# Designing a helical minibinder against a PPOX class F420-dependent oxidoreductase

Target sequence: MSTDRLAQFSGKYINLETYRKSGQAVATPVWFMAEGGQIIVVTKSETGKVKRLRNNDKVRIVPSGMRGEPQGEWVEGKARFLDKDELERALKARNKKYGFQAKLAGFVSRTKGELVGISIALD

Starting binder sequence: MLSEEEKIEIFEALLPIFRREAKKRFGDDKERRRDYVLDSMYGFYYELFGEIDAEIKRRLRRLEQ

The target is a PPOX class F420-dependent oxidoreductase from Nitrososphaerota. One side of the site is a largely hydrophobic helical surface, formed by target Phe100, Gln101, Leu104, Ala105 and Val108. Beside it, strands and loops present target Lys12, Tyr13, Pro29, Trp31, Val42 to Lys44, Met66 and Arg67.

The 65-residue binder starts with helix 1 against target Phe100 and Leu104, helix 2 spanning the site, and Glu64 of helix 3 in a salt bridge with target Arg67. All structures and binding outcomes here are computational estimates, with no measurements behind them. Each candidate is made from, and compared with, the best design so far, called the incumbent. Residues belong to the binder unless marked as the target's.

## Helix 1 and positions 44 and 47

The first candidate, Ile10Leu, leaves predicted binding about the same. Neither isomer makes a steady target contact from this helix 1 position, which fits the result. Tyr46 loses its hydrogen bond to the backbone of target Met66 at no apparent cost. The starting design remains the incumbent.

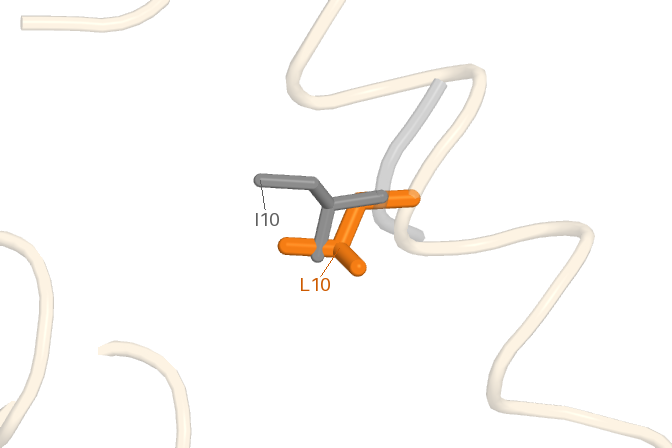
Ile10Leu is shown with the old side chain in gray and the new in orange; target residues, blue in the close-ups, are too distant to appear here. Dashes in these pictures mark polar contacts in a single prediction; the description keeps to bonds found in a majority of the models.

Ile17Met+Phe18Leu is predicted to improve binding. In helix 1, Ile17 rests against target Phe100, whereas Met17 meets target Leu104. Leu18 keeps the phenylalanine's contact with target Leu104 but gives up target Phe100. Phe44 also trades target Val108 for target Trp31 and Gln101, while Asp39 and Tyr46 lose some hydrogen bonding. Better hydrophobic packing may explain the gain, but neither substitution can be credited alone. Both carry forward.

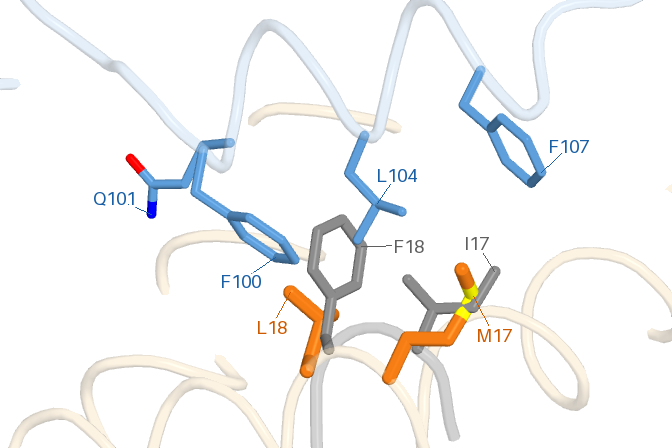
Ile17Met+Phe18Leu is shown with target Phe100, Gln101, Leu104 and Phe107.

With Phe44Val+Glu47Gln, in helix 2, predicted binding is much stronger. Phe44 spreads across target Trp31, Gln101, Leu104 and Ala105, while the smaller valine retains target Ala105. Glu47 has a salt bridge to target Arg94 and uses its backbone to hydrogen-bond with target Thr43 and Lys44. Gln47 instead lies against target Trp31 and hydrogen-bonds to the backbone of target Val42.

An amide can donate a hydrogen bond to a backbone carbonyl, which a carboxylate cannot, and it is cheaper to bury. Valine may also let the helix settle more closely, since Leu48 now reaches target Ala105 and Asp39 regains its side-chain hydrogen bond to target Tyr13. Their separate shares are unresolved, and this candidate becomes the incumbent.

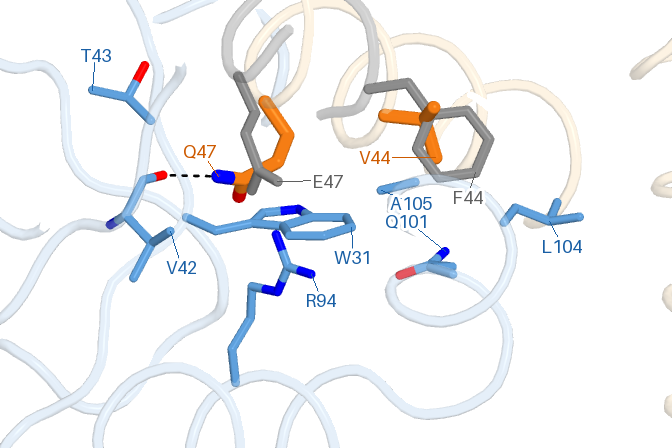
Phe44Val+Glu47Gln appears among target Trp31, Val42, Arg94, Gln101, Leu104 and Ala105.

Leu18Phe restores the original residue, and the modelled interface improves. Where leucine reaches only target Leu104, the ring also covers target Phe100 and Gln101, probably filling this surface better. Leu18 was part of an earlier gain, yet phenylalanine is preferred in the present background, so a successful pair does not establish that each member is the best choice. The incumbent now carries Ile17Met+Phe44Val+Glu47Gln.

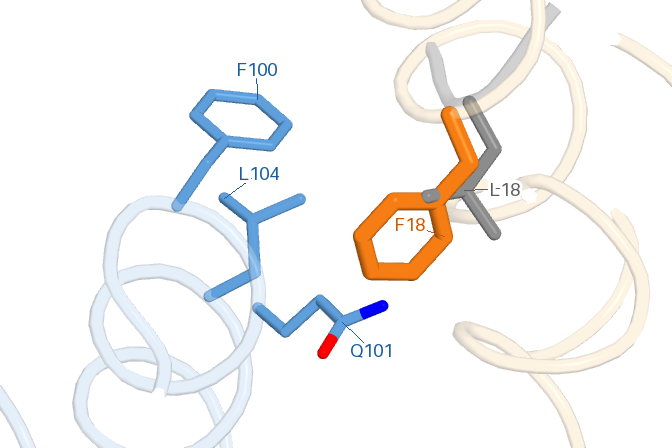
Leu18Phe is drawn beside target Phe100, Gln101 and Leu104.

## Where helix 2 meets the target's helical surface

Ser40Tyr is expected to give a much weaker binder. Serine sits against target Gln101 and hydrogen-bonds to it. Tyrosine instead contacts target Trp31 and Tyr98, bonding to the latter's backbone, and the binder shifts. Phe18 loses target Phe100 and Gln101, and Glu21 also leaves target Phe100. The ring seems too large to fit without displacing helix 1, and Ser40 stays.

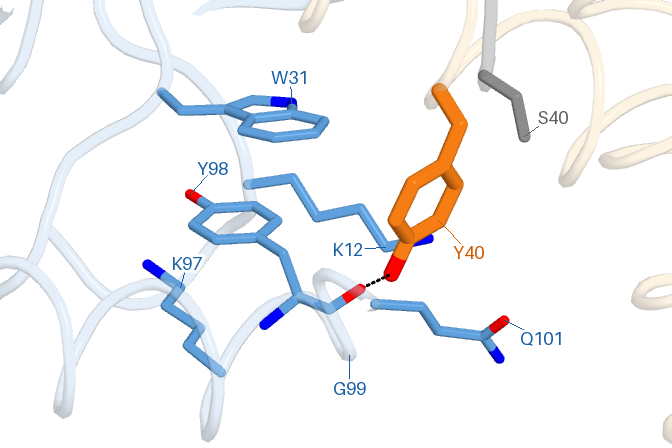
Ser40Tyr is shown with target residues including Trp31, Tyr98 and Gln101.

For Val44Arg+Gly50Asn, the modelled interface deteriorates sharply. In the incumbent, Val44 nestles among target Trp31, Gln101 and Ala105, while Gly50, in a loop, only grazes target Thr28, Thr47 and Lys49. The candidate cannot be placed reliably, so its contacts are unknown. A long, charged side chain in the valine's niche is a plausible cause, though the loop may also need glycine's flexibility. Neither substitution is kept.

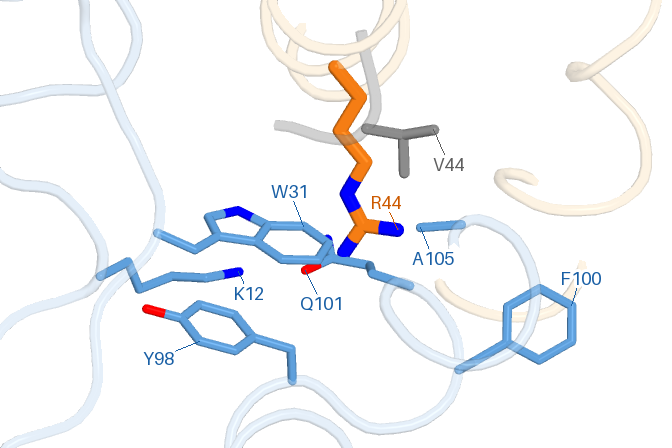
Val44Arg is overlaid on the incumbent's pose, near target Trp31, Phe100, Gln101 and Ala105.

Leu48Asp is predicted to impair binding severely. Leucine covers target Ala105, Val108 and Ser109, whereas aspartate contacts target Lys44 and hydrogen-bonds to target Ser109. Val44 also loses target Trp31 and Gln101. The new polar contacts apparently cannot repay the lost hydrophobic packing and the cost of stripping water from a charge. The incumbent keeps Leu48.

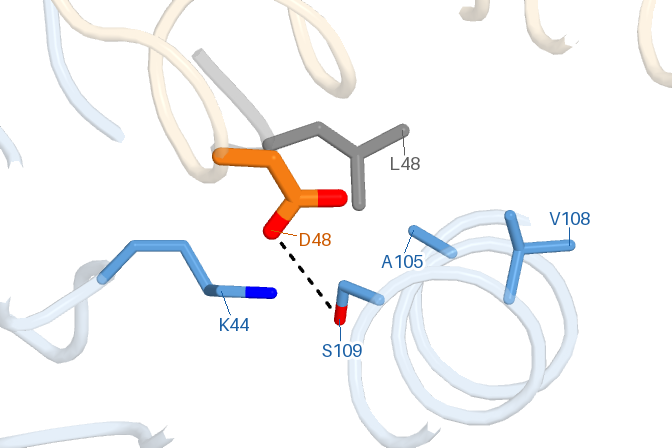
Leu48Asp appears with target Lys44, Ala105, Val108 and Ser109.

## The helix 1 face and the polar contacts of helix 2

Ile10Trp+Leu14Tyr makes predicted binding far weaker. Ile10 only brushes target Val108 and Lys112, and tryptophan likewise hardly engages target Val108. Tyr14 keeps the leucine's contact with target Leu104 and adds target Val108. These contacts do not explain the loss, although the bulky rings might disturb the binder's own packing. The incumbent stands.

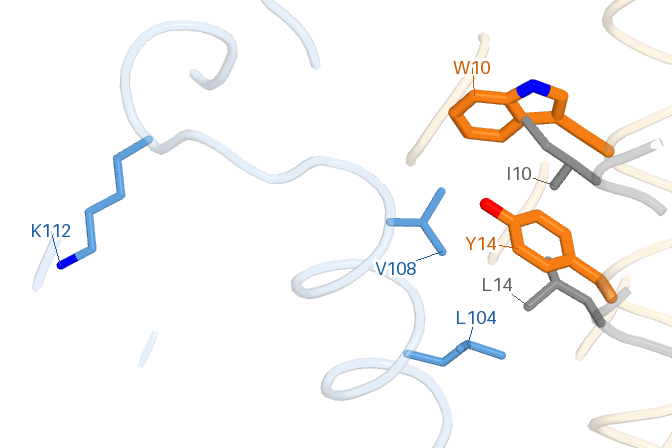
Ile10Trp+Leu14Tyr is drawn with target Leu104, Val108 and Lys112.

The candidate Glu21Gln+Ser40Asn is expected to be a much weaker binder. Glu21 normally lies against target Phe100 and Ser40 hydrogen-bonds to target Gln101, but no dependable binding arrangement emerges after the change. Asparagine may crowd position 40, as tyrosine seems to, although this pair does not isolate that effect. Both substitutions are dropped.

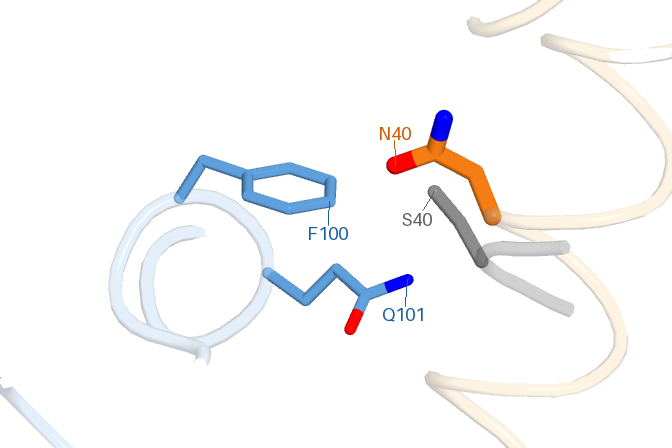
Ser40Asn is shown beside target Phe100 and Gln101.

With Gln47Met, the modelled interface deteriorates greatly. The incumbent's glutamine rests on target Trp31 and hydrogen-bonds to the backbone of target Trp31 and Val42. Methionine instead contacts target Thr43 and Ala105, with its own backbone bonding to target Thr43 and Lys44. Because it is similar in length but has no amide, this single substitution suggests that glutamine's side-chain hydrogen bonds matter. Gln47 is retained.

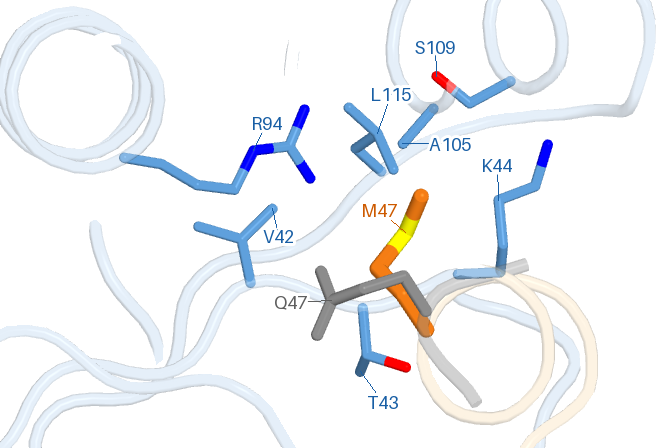
Gln47Met appears among target residues including Val42, Thr43, Lys44 and Ala105.

Ile10Leu+Gln47Glu is predicted to impair binding substantially. Leu10 makes firmer contact with target Val108. Glu47 recovers the salt bridge to target Arg94 and the backbone bonds to target Thr43 and Lys44, but the amide's hydrogen bonds disappear, and Val44 and Leu48 lose packing. Since Ile10Leu alone changes little in the starting design, glutamate is the likelier cause. A salt bridge need not outweigh a well-placed neutral group, and the incumbent is unchanged.

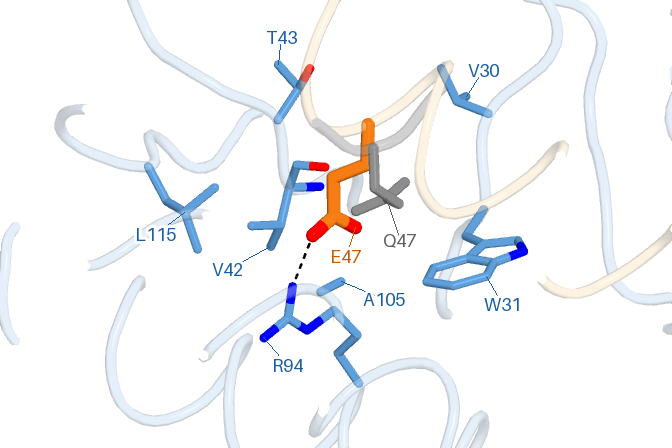
Gln47Glu is shown with target residues including Trp31, Val42, Thr43 and Arg94.

## Helix 2 along the target's loops and strands

Predicted binding is weaker with Tyr42Gly. The tyrosine lies across target Met66 and Arg67, while glycine makes only glancing contact with target Met66. Losing that cover over the loop probably accounts for the result, and glycine also tends to destabilize helices. Tyr42 stays.

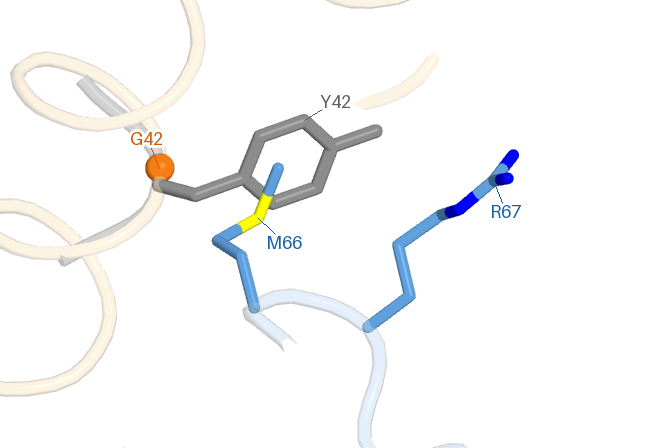
Tyr42Gly is drawn next to target Met66 and Arg67.

Asp39Pro+Tyr42Ser is expected to produce a far weaker binder. Asp39 forms a salt bridge with target Lys12 and hydrogen bonds with target Tyr13 and Gln101, while Tyr42 covers target Met66 and Arg67. The candidate has no trustworthy docked position. Proline cannot supply the carboxylate's interactions and may distort the helix, while serine removes the aromatic surface, so both could contribute. Neither carries forward.

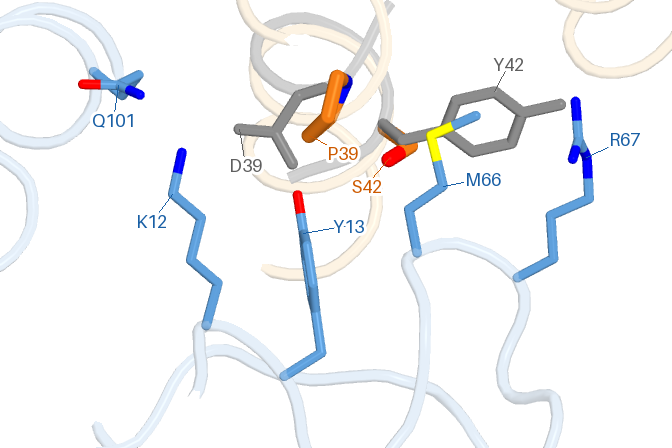
Asp39Pro+Tyr42Ser appears with target Lys12, Tyr13, Met66, Arg67 and Gln101.

After Glu21Gln+Tyr46Asn, the modelled interface deteriorates. Gln21 keeps the glutamate's contact with target Phe100. Tyr46 rests on target Thr28 and Pro29, whereas asparagine keeps only the proline contact and adds a hydrogen bond to the backbone of target Met66. Reduced packing at position 46 is a reasonable explanation, though removing the charge at position 21 may also matter. The incumbent holds.

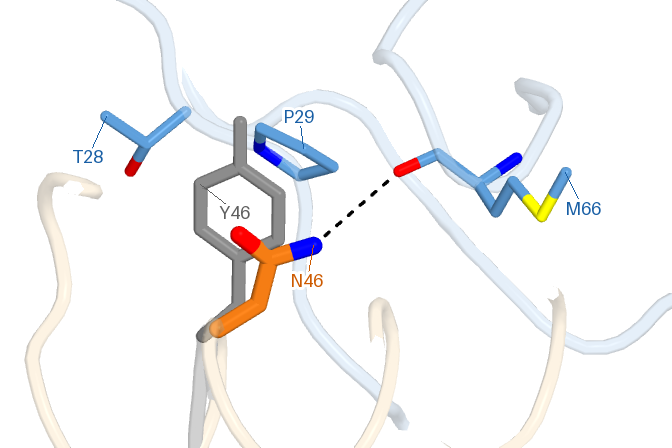
Tyr46Asn is shown with target Thr28, Pro29 and Met66.

Tyr36Phe+Val44Gly gives much weaker predicted binding. Position 36 only skims the target with either ring. Gly44 scarcely reaches target Trp31 and Ala105, where valine packs against both and against target Gln101. Asp39 also loses packing with target Tyr13, and Leu48 with target Val108. An unfilled niche and a more flexible helix make glycine the main suspect, though it is not tested alone. The pair is set aside.

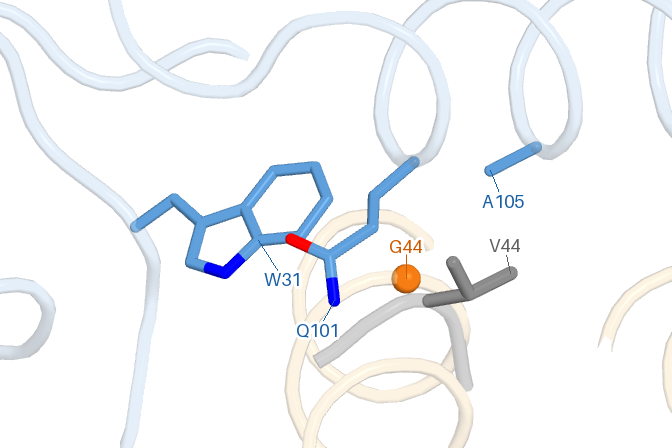
Val44Gly is drawn with target Trp31, Gln101 and Ala105.

Glu21Gly+Asp39Leu is predicted to impair binding heavily. The substitutions remove the side chain that meets target Phe100 and the carboxylate that engages target Lys12, Tyr13 and Gln101. No reliable complex emerges to show new contacts. Leucine is probably a poor match for those polar partners, and glycine may loosen helix 1. The incumbent remains in place.

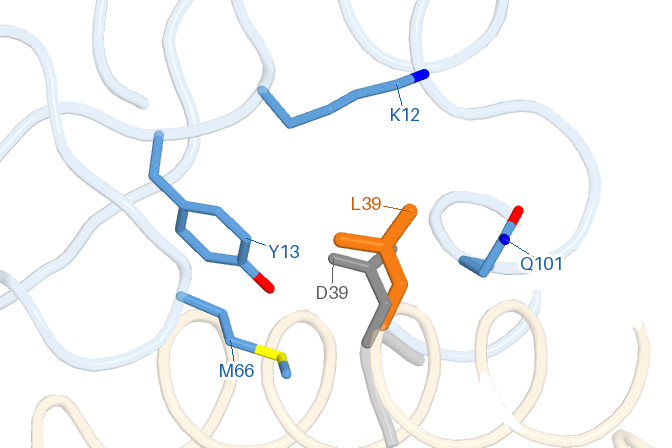
Asp39Leu appears beside target Lys12, Tyr13, Met66 and Gln101.

## The whole interface

The best design overall is Ile17Met+Phe44Val+Glu47Gln. Its interface is modelled with confidence, and its predicted binding is much stronger than that of the starting design.

Final binder sequence: MLSEEEKIEIFEALLPMFRREAKKRFGDDKERRRDYVLDSMYGVYYQLFGEIDAEIKRRLRRLEQ

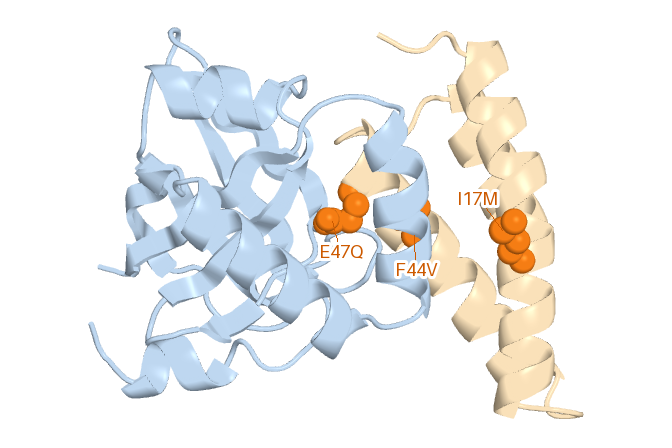
The final complex is shown with the target in pale blue, the binder in pale orange and the side chains that differ from the start as orange spheres.

The predictions favor a binder whose helix 2 carries most of the interface with closely fitted side chains. Position 44 suits a compact hydrophobe such as valine, set among target Trp31, Gln101 and Ala105. Position 47 suits glutamine, whose amide bonds to the target backbone, and position 48 suits leucine over target Ala105 and Val108. Small, polar Ser40 fits against target Gln101. Asp39 complements target Lys12 and Tyr13, although the evidence for it, as for Val44, comes only from paired substitutions.

Around that core, the models favor aromatic rings: Phe18 against target Phe100 and Leu104, Tyr42 over target Met66 and Arg67, and probably Tyr46 on target Thr28 and Pro29. Leu14 and Met17 add hydrophobic contact with target Leu104. The predictions argue against larger residues at 40, a negative charge at 48, methionine or probably glutamate at 47, bulky rings at 10 and 14 together, and glycine or proline in place of helix 2's contacting side chains.